Designing an antibody Fv against ABC-three component system middle component 6 from Micrococcales

Target sequence: MTIGSEILEELREPTSVSALWERYNARQRSAAKSRRITFDWFSLALAALYAMRLVDTSDSGYIRRAHVS

Starting Fv, numbered sequentially along each chain: VH: EVQLQQSGAELVRPGASVKLSCTASGFTFTDYLIHWVKQRPEQGLEWIGRIFTEDDSTRYAPKFQDKATITADTSSNTAYLQLSSLTSEDTAVYYCTRNDPFGGHGLAYWGQGTTLTVSS VL: DIQMTQTTSSLSASLGDRVTISCRASQDIRGDLNWYQQKPDGTVKLLIYYTSRLQSGVPSRFSGSGSGTDYSLTISNLEQEDIATYFCQQGRNRAYTFGGGTKLEIK

The predicted pose of the binder on its target:
């Protein structure tokens, strides 16, 4: 439904921004084409998740869910 | 060039434990996930689990939760797979692998494999 | 857990042939499907990630397709070096799983 919730579903492992975008794109290609977003909108949604403290970054630069084990 | 060098073949008795090693070179060890995969001829490939070497966090397949322990030593760029309470079902080749965070989440680089034989 | 099925365990083909290897998931994996080649000496190589993306260094005669639960790997213009066992693998849920493998032989 929301871009943010779809991004979180793809964040099961620490993931680089480029790899997370690729997973999100694969999701859009594999599902019925109800809506396609660009990288710009993906980036804004990711920034919103960061601001909401739902994701953070590792020292290596990976994106991960904020409550890291 | 990326290399994962695994320890040599092991012959152990049932009930014992073993610790297999995987030494990395050609990349920054703390930037990647190291995975372990088991291969038996009739059972195919089975993912055991992985470690994120930056923070030592681990995830295991349910089947291996009580069998395997994955650790890493950043000072030696080495990941370890410890298997406990060995049985004949543990006889297999074990691979360590590394992800490719830029091209995909597949298991992009593989070590040469370590043969473990559990024999009474 | 998601089960991955490769119903063809072995396959024989001639040099220059086009072969297709099938893989089926027990539930929708949303394209999160990878293909691996294992040579007879045990060497393993990632071929395809995310259904159809070619890994760096892999010849363009390899291609992948599929969606939902049904996926395939196609090798066009079969060469001698393609003698190997091919495995599919899903990365969708918390525990990765592999298909049983398809052994390809050149007659």
């Amino acid at each position: 439904m929301t871009i943010g919730s779809e991004i979180l579903e793809e964040l099961r492992e620490p993931t680089s921004v480029s790899a997370l975008w690729e997973r999100y794109n694969a999701r859009q290609r594999s599902a019925a084409k109800s809506r396609r977003i660009t990288f710009d909108w993906f980036s804004l949604a990711l920034a919103a998740l960061y601001a909401m403290r739902l994701v953070d970054t590792s020292d290596s630069g990976y994106i991960r869910r904020a409550h890291v084990s | 060039e990326v290399q994962l060098q695994q320890s040599g073949a092991e012959l152990v008795r049932p009930g014992a434990s073993v610790k297999l090693s995987c030494t990395a070179s050609g990349f920054t060890f703390t930037d990647y996930l190291i995975h372990w995969v088991k291969q038996r001829p009739e059972q195919g490939l089975e993912w055991i689990g992985r470690i994120f070497t930056e923070d030592d966090s681990t995830r295991y397949a349910p089947k291996f939760q009580d069998k395997a322990t994955i650790t890493a030593d950043t000072s030696s760029n080495t990941a370890y797979l410890q298997l406990s309470s060995l049985t004949s079902e543990d006889t297999a080749v074990y691979y360590c692998t590394r992800n490719d965070p830029f091209g995909g989440h597949g298991l992009a680089y593989w070590g040469q494999g370590t043969t473990l034989t559990v024999s009474s | 857990d998601i089960q991955m099925t490769q119903t063809t365990s072995s396959l024989s083909a001639s040099l220059g042939d086009r072969v297709t290897i099938s893989c089926r998931a027990s539930q929708d994996i949303r394209g999160d499907l990878n293909w691996y080649q294992q040579k007879p000496d045990g060497t393993v190589k990632l071929l395809i990630y995310y259904t159809s993306r070619l890994q760096s260094g892999v010849p363009s005669r390899f291609s992948g397709s599929g969606s939902g639960t049904d996926y395939s790997l196609t090798i066009s213009n079969l060469e001698q070096e393609d003698i190997a066992t091919y495995f599919c693998q899903q990365g969708r849920n918390r525990a990765y799983t592999f298909g049983g493998g398809t052994k390809l032989e050149i007659k």

All structures and binding outcomes here are computed predictions, and none has been tested by experiment.

Trial 1. The predicted binding verdict for heavy-chain H105Q is no difference. In CDR-H3, the histidine rests against target T15 and R23, whereas glutamine hydrogen-bonds to the backbone of target P14. One kind of contact seems to compensate for the other, and the starting design remains the baseline.

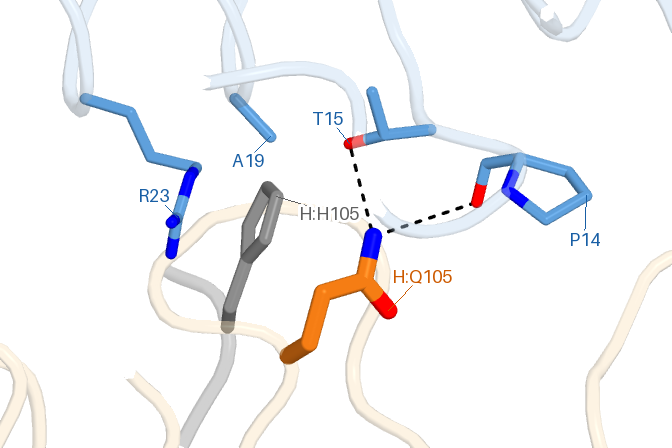
Heavy-chain H105Q near target P14, T15, A19 and R23, with the old side chain gray, the new one orange and target residues blue. These views use one predicted model apiece and draw its polar contacts as dashes; only those that persist from model to model count as bonds in the text.

Trial 2. There is reason to expect that heavy-chain L33I and F102S together make binding stronger. In CDR-H1, leucine only grazes target E13 and P14, while isoleucine, branching closer to the backbone, settles against P14. In CDR-H3, position 102 trades a faint touch on target S18 for one on S16. Better nonpolar packing is a plausible reason, though neither change is tested alone. Both enter the baseline.

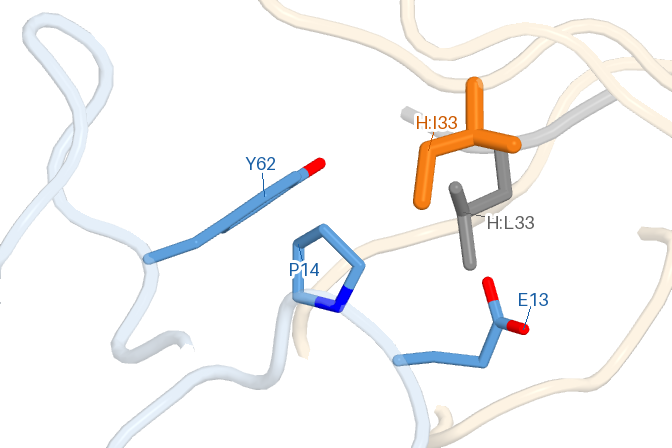
Heavy-chain L33I beside target E13, P14 and Y62.

Trial 3. Here heavy-chain R59Y with light-chain R30Y keeps predicted binding steady. Heavy-chain position 59, in CDR-H2, gives up its salt bridge to target E13. Light-chain position 30, in CDR-L1, loses its bridge to target E10, but escapes the like charge of target R27 and lies against R27 and S30. Light-chain R94 also picks up a bridge to E13, which may help balance the losses. Neither change is kept.

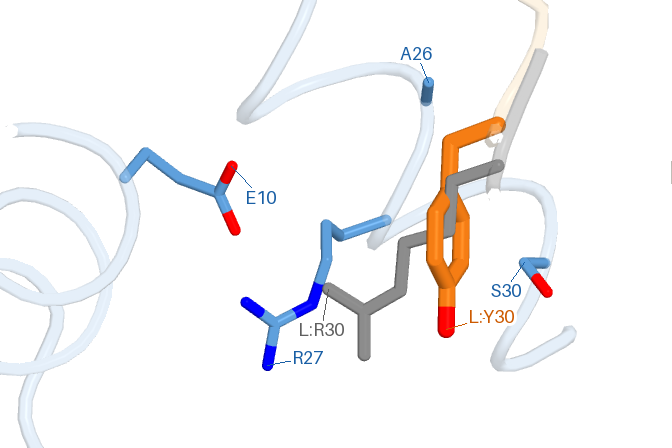
Light-chain R30Y with target E10, A26, R27 and S30.

Trial 4. Once heavy-chain N99D is introduced, the Fv is predicted to bind more tightly. Both residues hydrogen-bond from CDR-H3 to target Y62, but a charged carboxylate may accept the tyrosine's hydrogen more strongly than an amide does. Heavy-chain H105 also gains contacts with Y62 and the target S16 backbone, although heavy-chain E54 loses its hydrogen bonds to target S60. D99 joins the baseline.

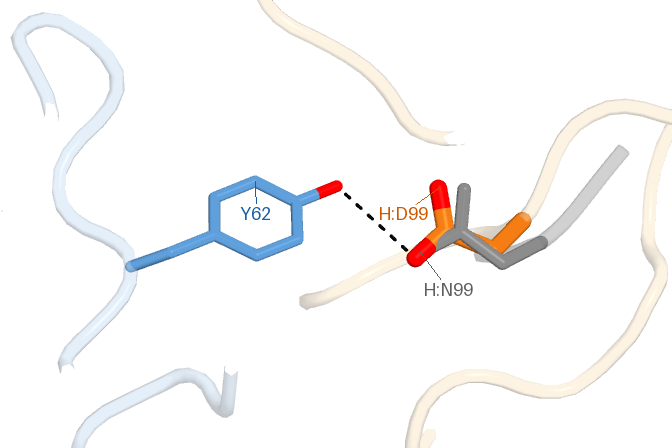
Heavy-chain N99D beside target Y62.

Trial 5. For heavy-chain Y32W with P101Y, the predicted result is a large loss of binding relative to the baseline. Tryptophan in CDR-H1 loses the tyrosine's slight contact with target Y62. In CDR-H3, the proline lies against Y62 and its backbone hydrogen-bonds to target S16, while its replacement rests against target A19 instead. Heavy-chain I33 and D99 also let go of Y62, suggesting that the bulkier pair disrupts this patch. Both changes are dropped.

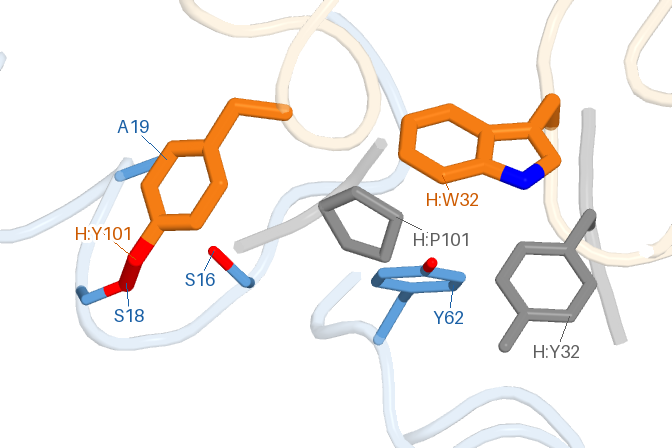
Heavy-chain P101Y and Y32W with target S16, S18, A19 and Y62.

Trial 6. With heavy-chain H105N, the modelled verdict is that binding worsens. Asparagine preserves the hydrogen bond to the target S16 backbone but lacks the histidine ring's packing against target T15 and Y62. Glutamine was tolerated on an earlier baseline, so the ring is not always essential, and asparagine may simply be too short for this setting. H105 stays.

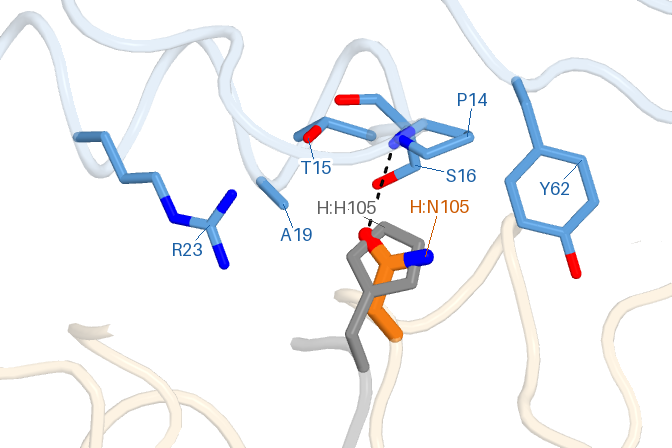
Heavy-chain H105N among target P14, T15, S16, A19, R23 and Y62.

Trial 7. Heavy-chain G103I can be expected to make binding weaker. This CDR-H3 glycine has no persistent target contact, and isoleucine adds only a brush with target A19, while heavy-chain I33 and D99 lose their hold on target Y62. Glycine allows backbone shapes that isoleucine resists, so it may matter by shaping the loop. The baseline keeps it.

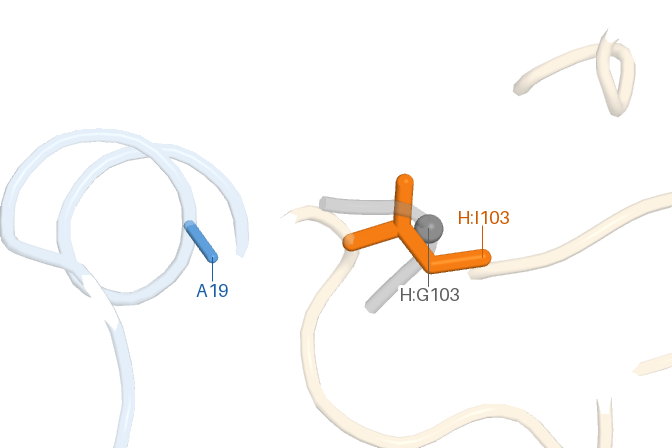
Heavy-chain G103I near target A19, with the old binder laid onto the new pose.

Trial 8. Here heavy-chain R59H together with H105W lowers predicted binding. Position 59 loses its salt bridge and its hold on target E13. Tryptophan spreads across target R12, E13, T15 and R23 and hydrogen-bonds to the P14 backbone, but the Fv shifts, and heavy-chain I33 and F52 part from target Y62 and S58, respectively. The broad new contact apparently cannot repay what is lost, and neither change is retained.

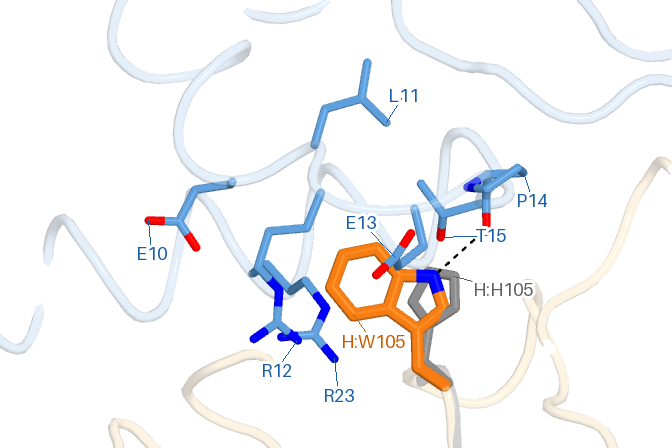
Heavy-chain H105W with target R12, E13, P14, T15 and R23, the old binder laid onto the new pose.

Trial 9. Once heavy-chain Y32H and P101S are introduced, the Fv becomes a weaker binder in the model. Histidine makes no lasting target contact, and serine merely skims target A19 in place of the proline's contacts with S16 and Y62. The pose moves, and heavy-chain H105 loses target T15 and S16. Since smaller replacements here also do poorly, bulk is not the only concern, and proline's rigidity may matter. The baseline stands.

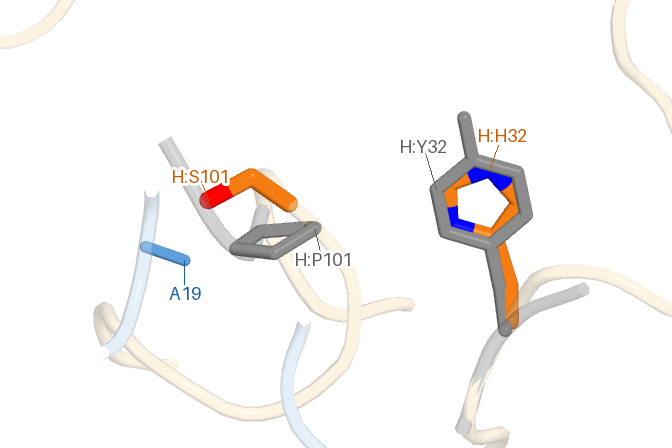
Heavy-chain P101S and Y32H with target A19, the old binder laid onto the new pose.

Trial 10. Heavy-chain H105E gives a large loss in predicted binding. Glutamate keeps the contact with target T15 and the hydrogen bond to the S16 backbone, adds packing with S16 and A19, and forms a salt bridge to target R23. It loses target Y62, however, and heavy-chain F52 and E54 leave target S58. These contacts do not readily explain so large a drop, though burying a charge could be costly. The change is discarded.

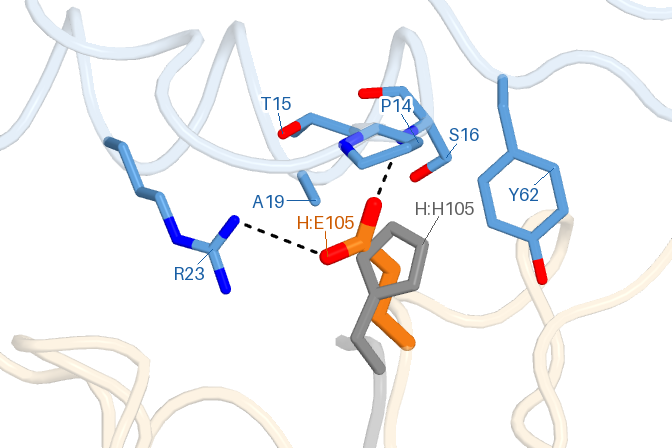
Heavy-chain H105E among target P14, T15, S16, A19, R23 and Y62.

Trial 11. For heavy-chain R59E with light-chain R53K, the computed verdict is much worse binding. In the baseline, these arginines form salt bridges to target E13 and, from CDR-L2, to target E22. The variant cannot be placed reliably, so its contacts are unknown. Glutamate could repel E13, while lysine at least preserves the charge facing E22, but their effects cannot be separated. Both arginines stay.

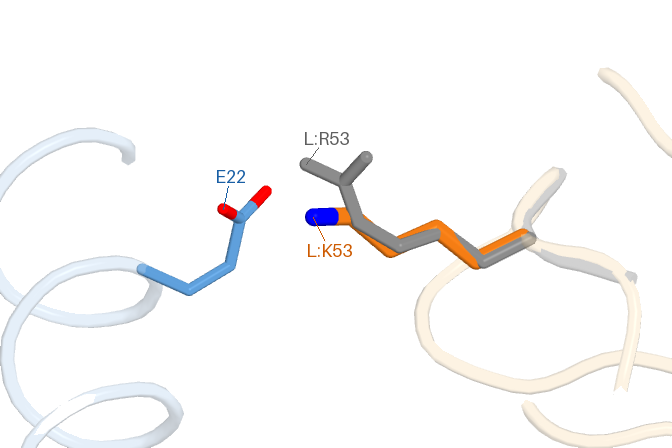
Light-chain R53K near target E22, with the variant laid onto the earlier design's pose.

Trial 12. There is reason to expect that light-chain G91D weakens binding. The CDR-L3 glycine only grazes target R23. Aspartate gains a backbone hydrogen bond with target R12, but light-chain D32 now sits near the like-charged target E10, light-chain R30 loses its bridge to E10, and heavy-chain D99 loses its bond to target Y62. The added acid may upset the local charge pairing, and it is not kept.

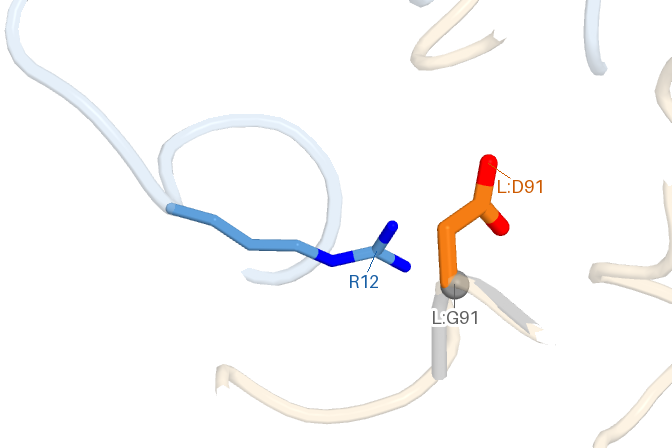
Light-chain G91D near target R12, with the old binder laid onto the new pose.

Trial 13. Here heavy-chain P101A with H105K sharply lowers predicted binding. Alanine makes only glancing contacts where proline engages target S16 and Y62. Lysine finds a salt bridge to target E22 but abandons the histidine's contacts with T15, S16 and Y62. Heavy-chain I33 and F52 lose packing too. As with glutamate at 105, a new ion pair seems poor compensation for a disturbed fit. Both changes are dropped.

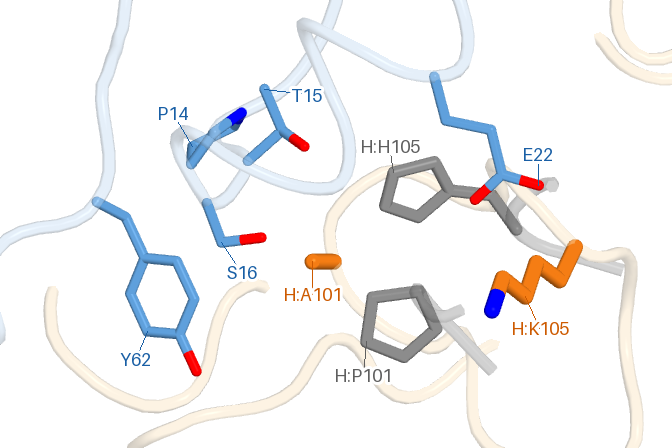
Heavy-chain H105K and P101A with target P14, T15, S16, E22 and Y62, the old binder laid onto the new pose.

Trial 14. Once light-chain Y50E is introduced, the Fv is predicted to bind neither more nor less tightly. The CDR-L2 tyrosine lies against target E22, while glutamate pairs with the neighboring R23. This helix offers both charges, and the salt bridge seems worth about as much as the lost packing. The baseline keeps Y50.

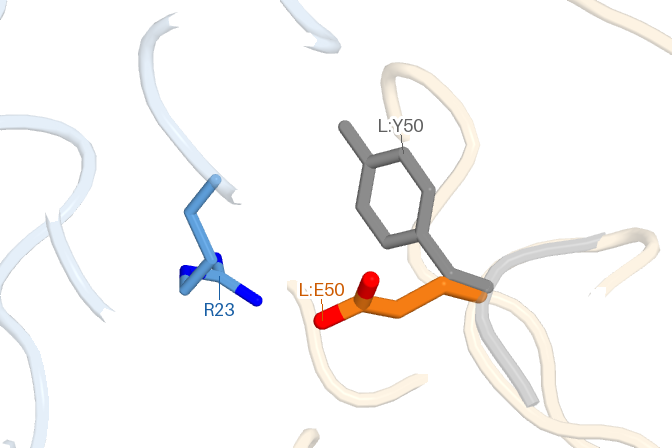
Light-chain Y50E near target R23, with the old binder laid onto the new pose.

Trial 15. For heavy-chain D100S, the predicted result is a gain in binding over the baseline. Aspartate has no stable target contact and serine hardly reaches target Y62, but the contacts around it in CDR-H3 rearrange. Heavy-chain D99 now packs against Y62, and the backbones of S102 and G103 hydrogen-bond to target S16, while P101 releases both target residues. Removing an unpaired charge beside D99 may let the loop settle better. S100 is carried forward.

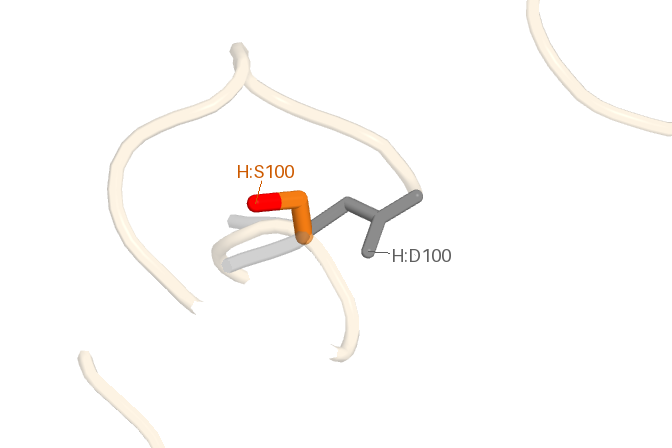
Heavy-chain D100S, with no target residue close enough to be drawn.

Trial 16. With light-chain G91L and R92Y, the predicted verdict is improved binding. In CDR-L3, leucine touches target R23 as lightly as glycine does, and tyrosine gives up the arginine's bridge to target E10 without finding a steady partner. These contacts do not explain the gain, which may be indirect. Light-chain D32 now packs against R23, and the backbones of heavy-chain I33 and G103 gain hydrogen bonds to target Y62 and T15, respectively. The pair is kept.

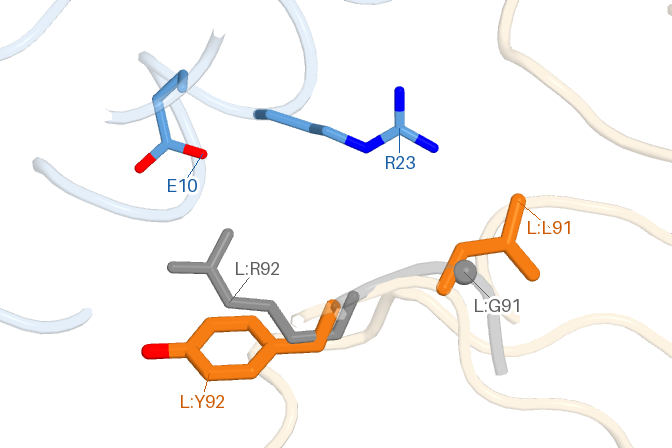
Light-chain R92Y and G91L with target E10 and R23.

The best design overall carries heavy-chain L33I, N99D, D100S and F102S with light-chain G91L and R92Y. It is predicted to bind far better than the starting Fv, with a confidently modelled interface.

Final sequence: VH: EVQLQQSGAELVRPGASVKLSCTASGFTFTDYIIHWVKQRPEQGLEWIGRIFTEDDSTRYAPKFQDKATITADTSSNTAYLQLSSLTSEDTAVYYCTRDSPSGGHGLAYWGQGTTLTVSS VL: DIQMTQTTSSLSASLGDRVTISCRASQDIRGDLNWYQQKPDGTVKLLIYYTSRLQSGVPSRFSGSGSGTDYSLTISNLEQEDIATYFCQQLYNRAYTFGGGTKLEIK

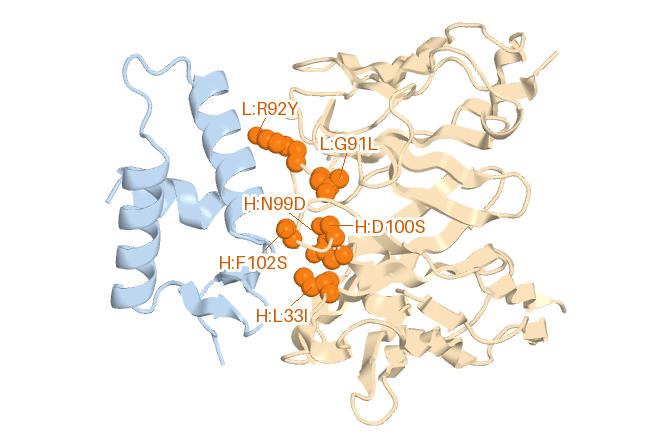
The whole final complex, with the target pale blue, the binder pale orange and side chains that differ from the start as orange spheres.

The predictions favor a close fit around target Y62 and the P14–S16 loop. Heavy-chain I33 supplies branched nonpolar packing against P14 and Y62, F52 sets an aromatic ring against S58 and Y62, and D99 accepts a hydrogen bond from Y62. In CDR-H3, they favor small residues, with serines at 100 and 102 and glycines at 103 and 104, whose backbones bond to target T15, S16 and R23. Histidine suits position 105, where it ends up against target S18 and A19. Proline is the safest choice at 101, although it is only ever replaced alongside another change.

Around this center, the favored design matches the target's charges. Heavy-chain R50 and R59 meet target E13, and heavy-chain E54 and D55 meet R64. Light-chain R30, D32 and R53 pair with target E10, R23 and E22, respectively. Not every bridge is essential, and light-chain position 50 accepts either tyrosine or glutamate.

The predictions argue against isoleucine at heavy-chain 103, asparagine or a charged residue at 105, and aspartate at light-chain 91. Acid facing target E13 is also suspect. Above all, they disfavor gaining a local contact at the expense of the fit around target Y62.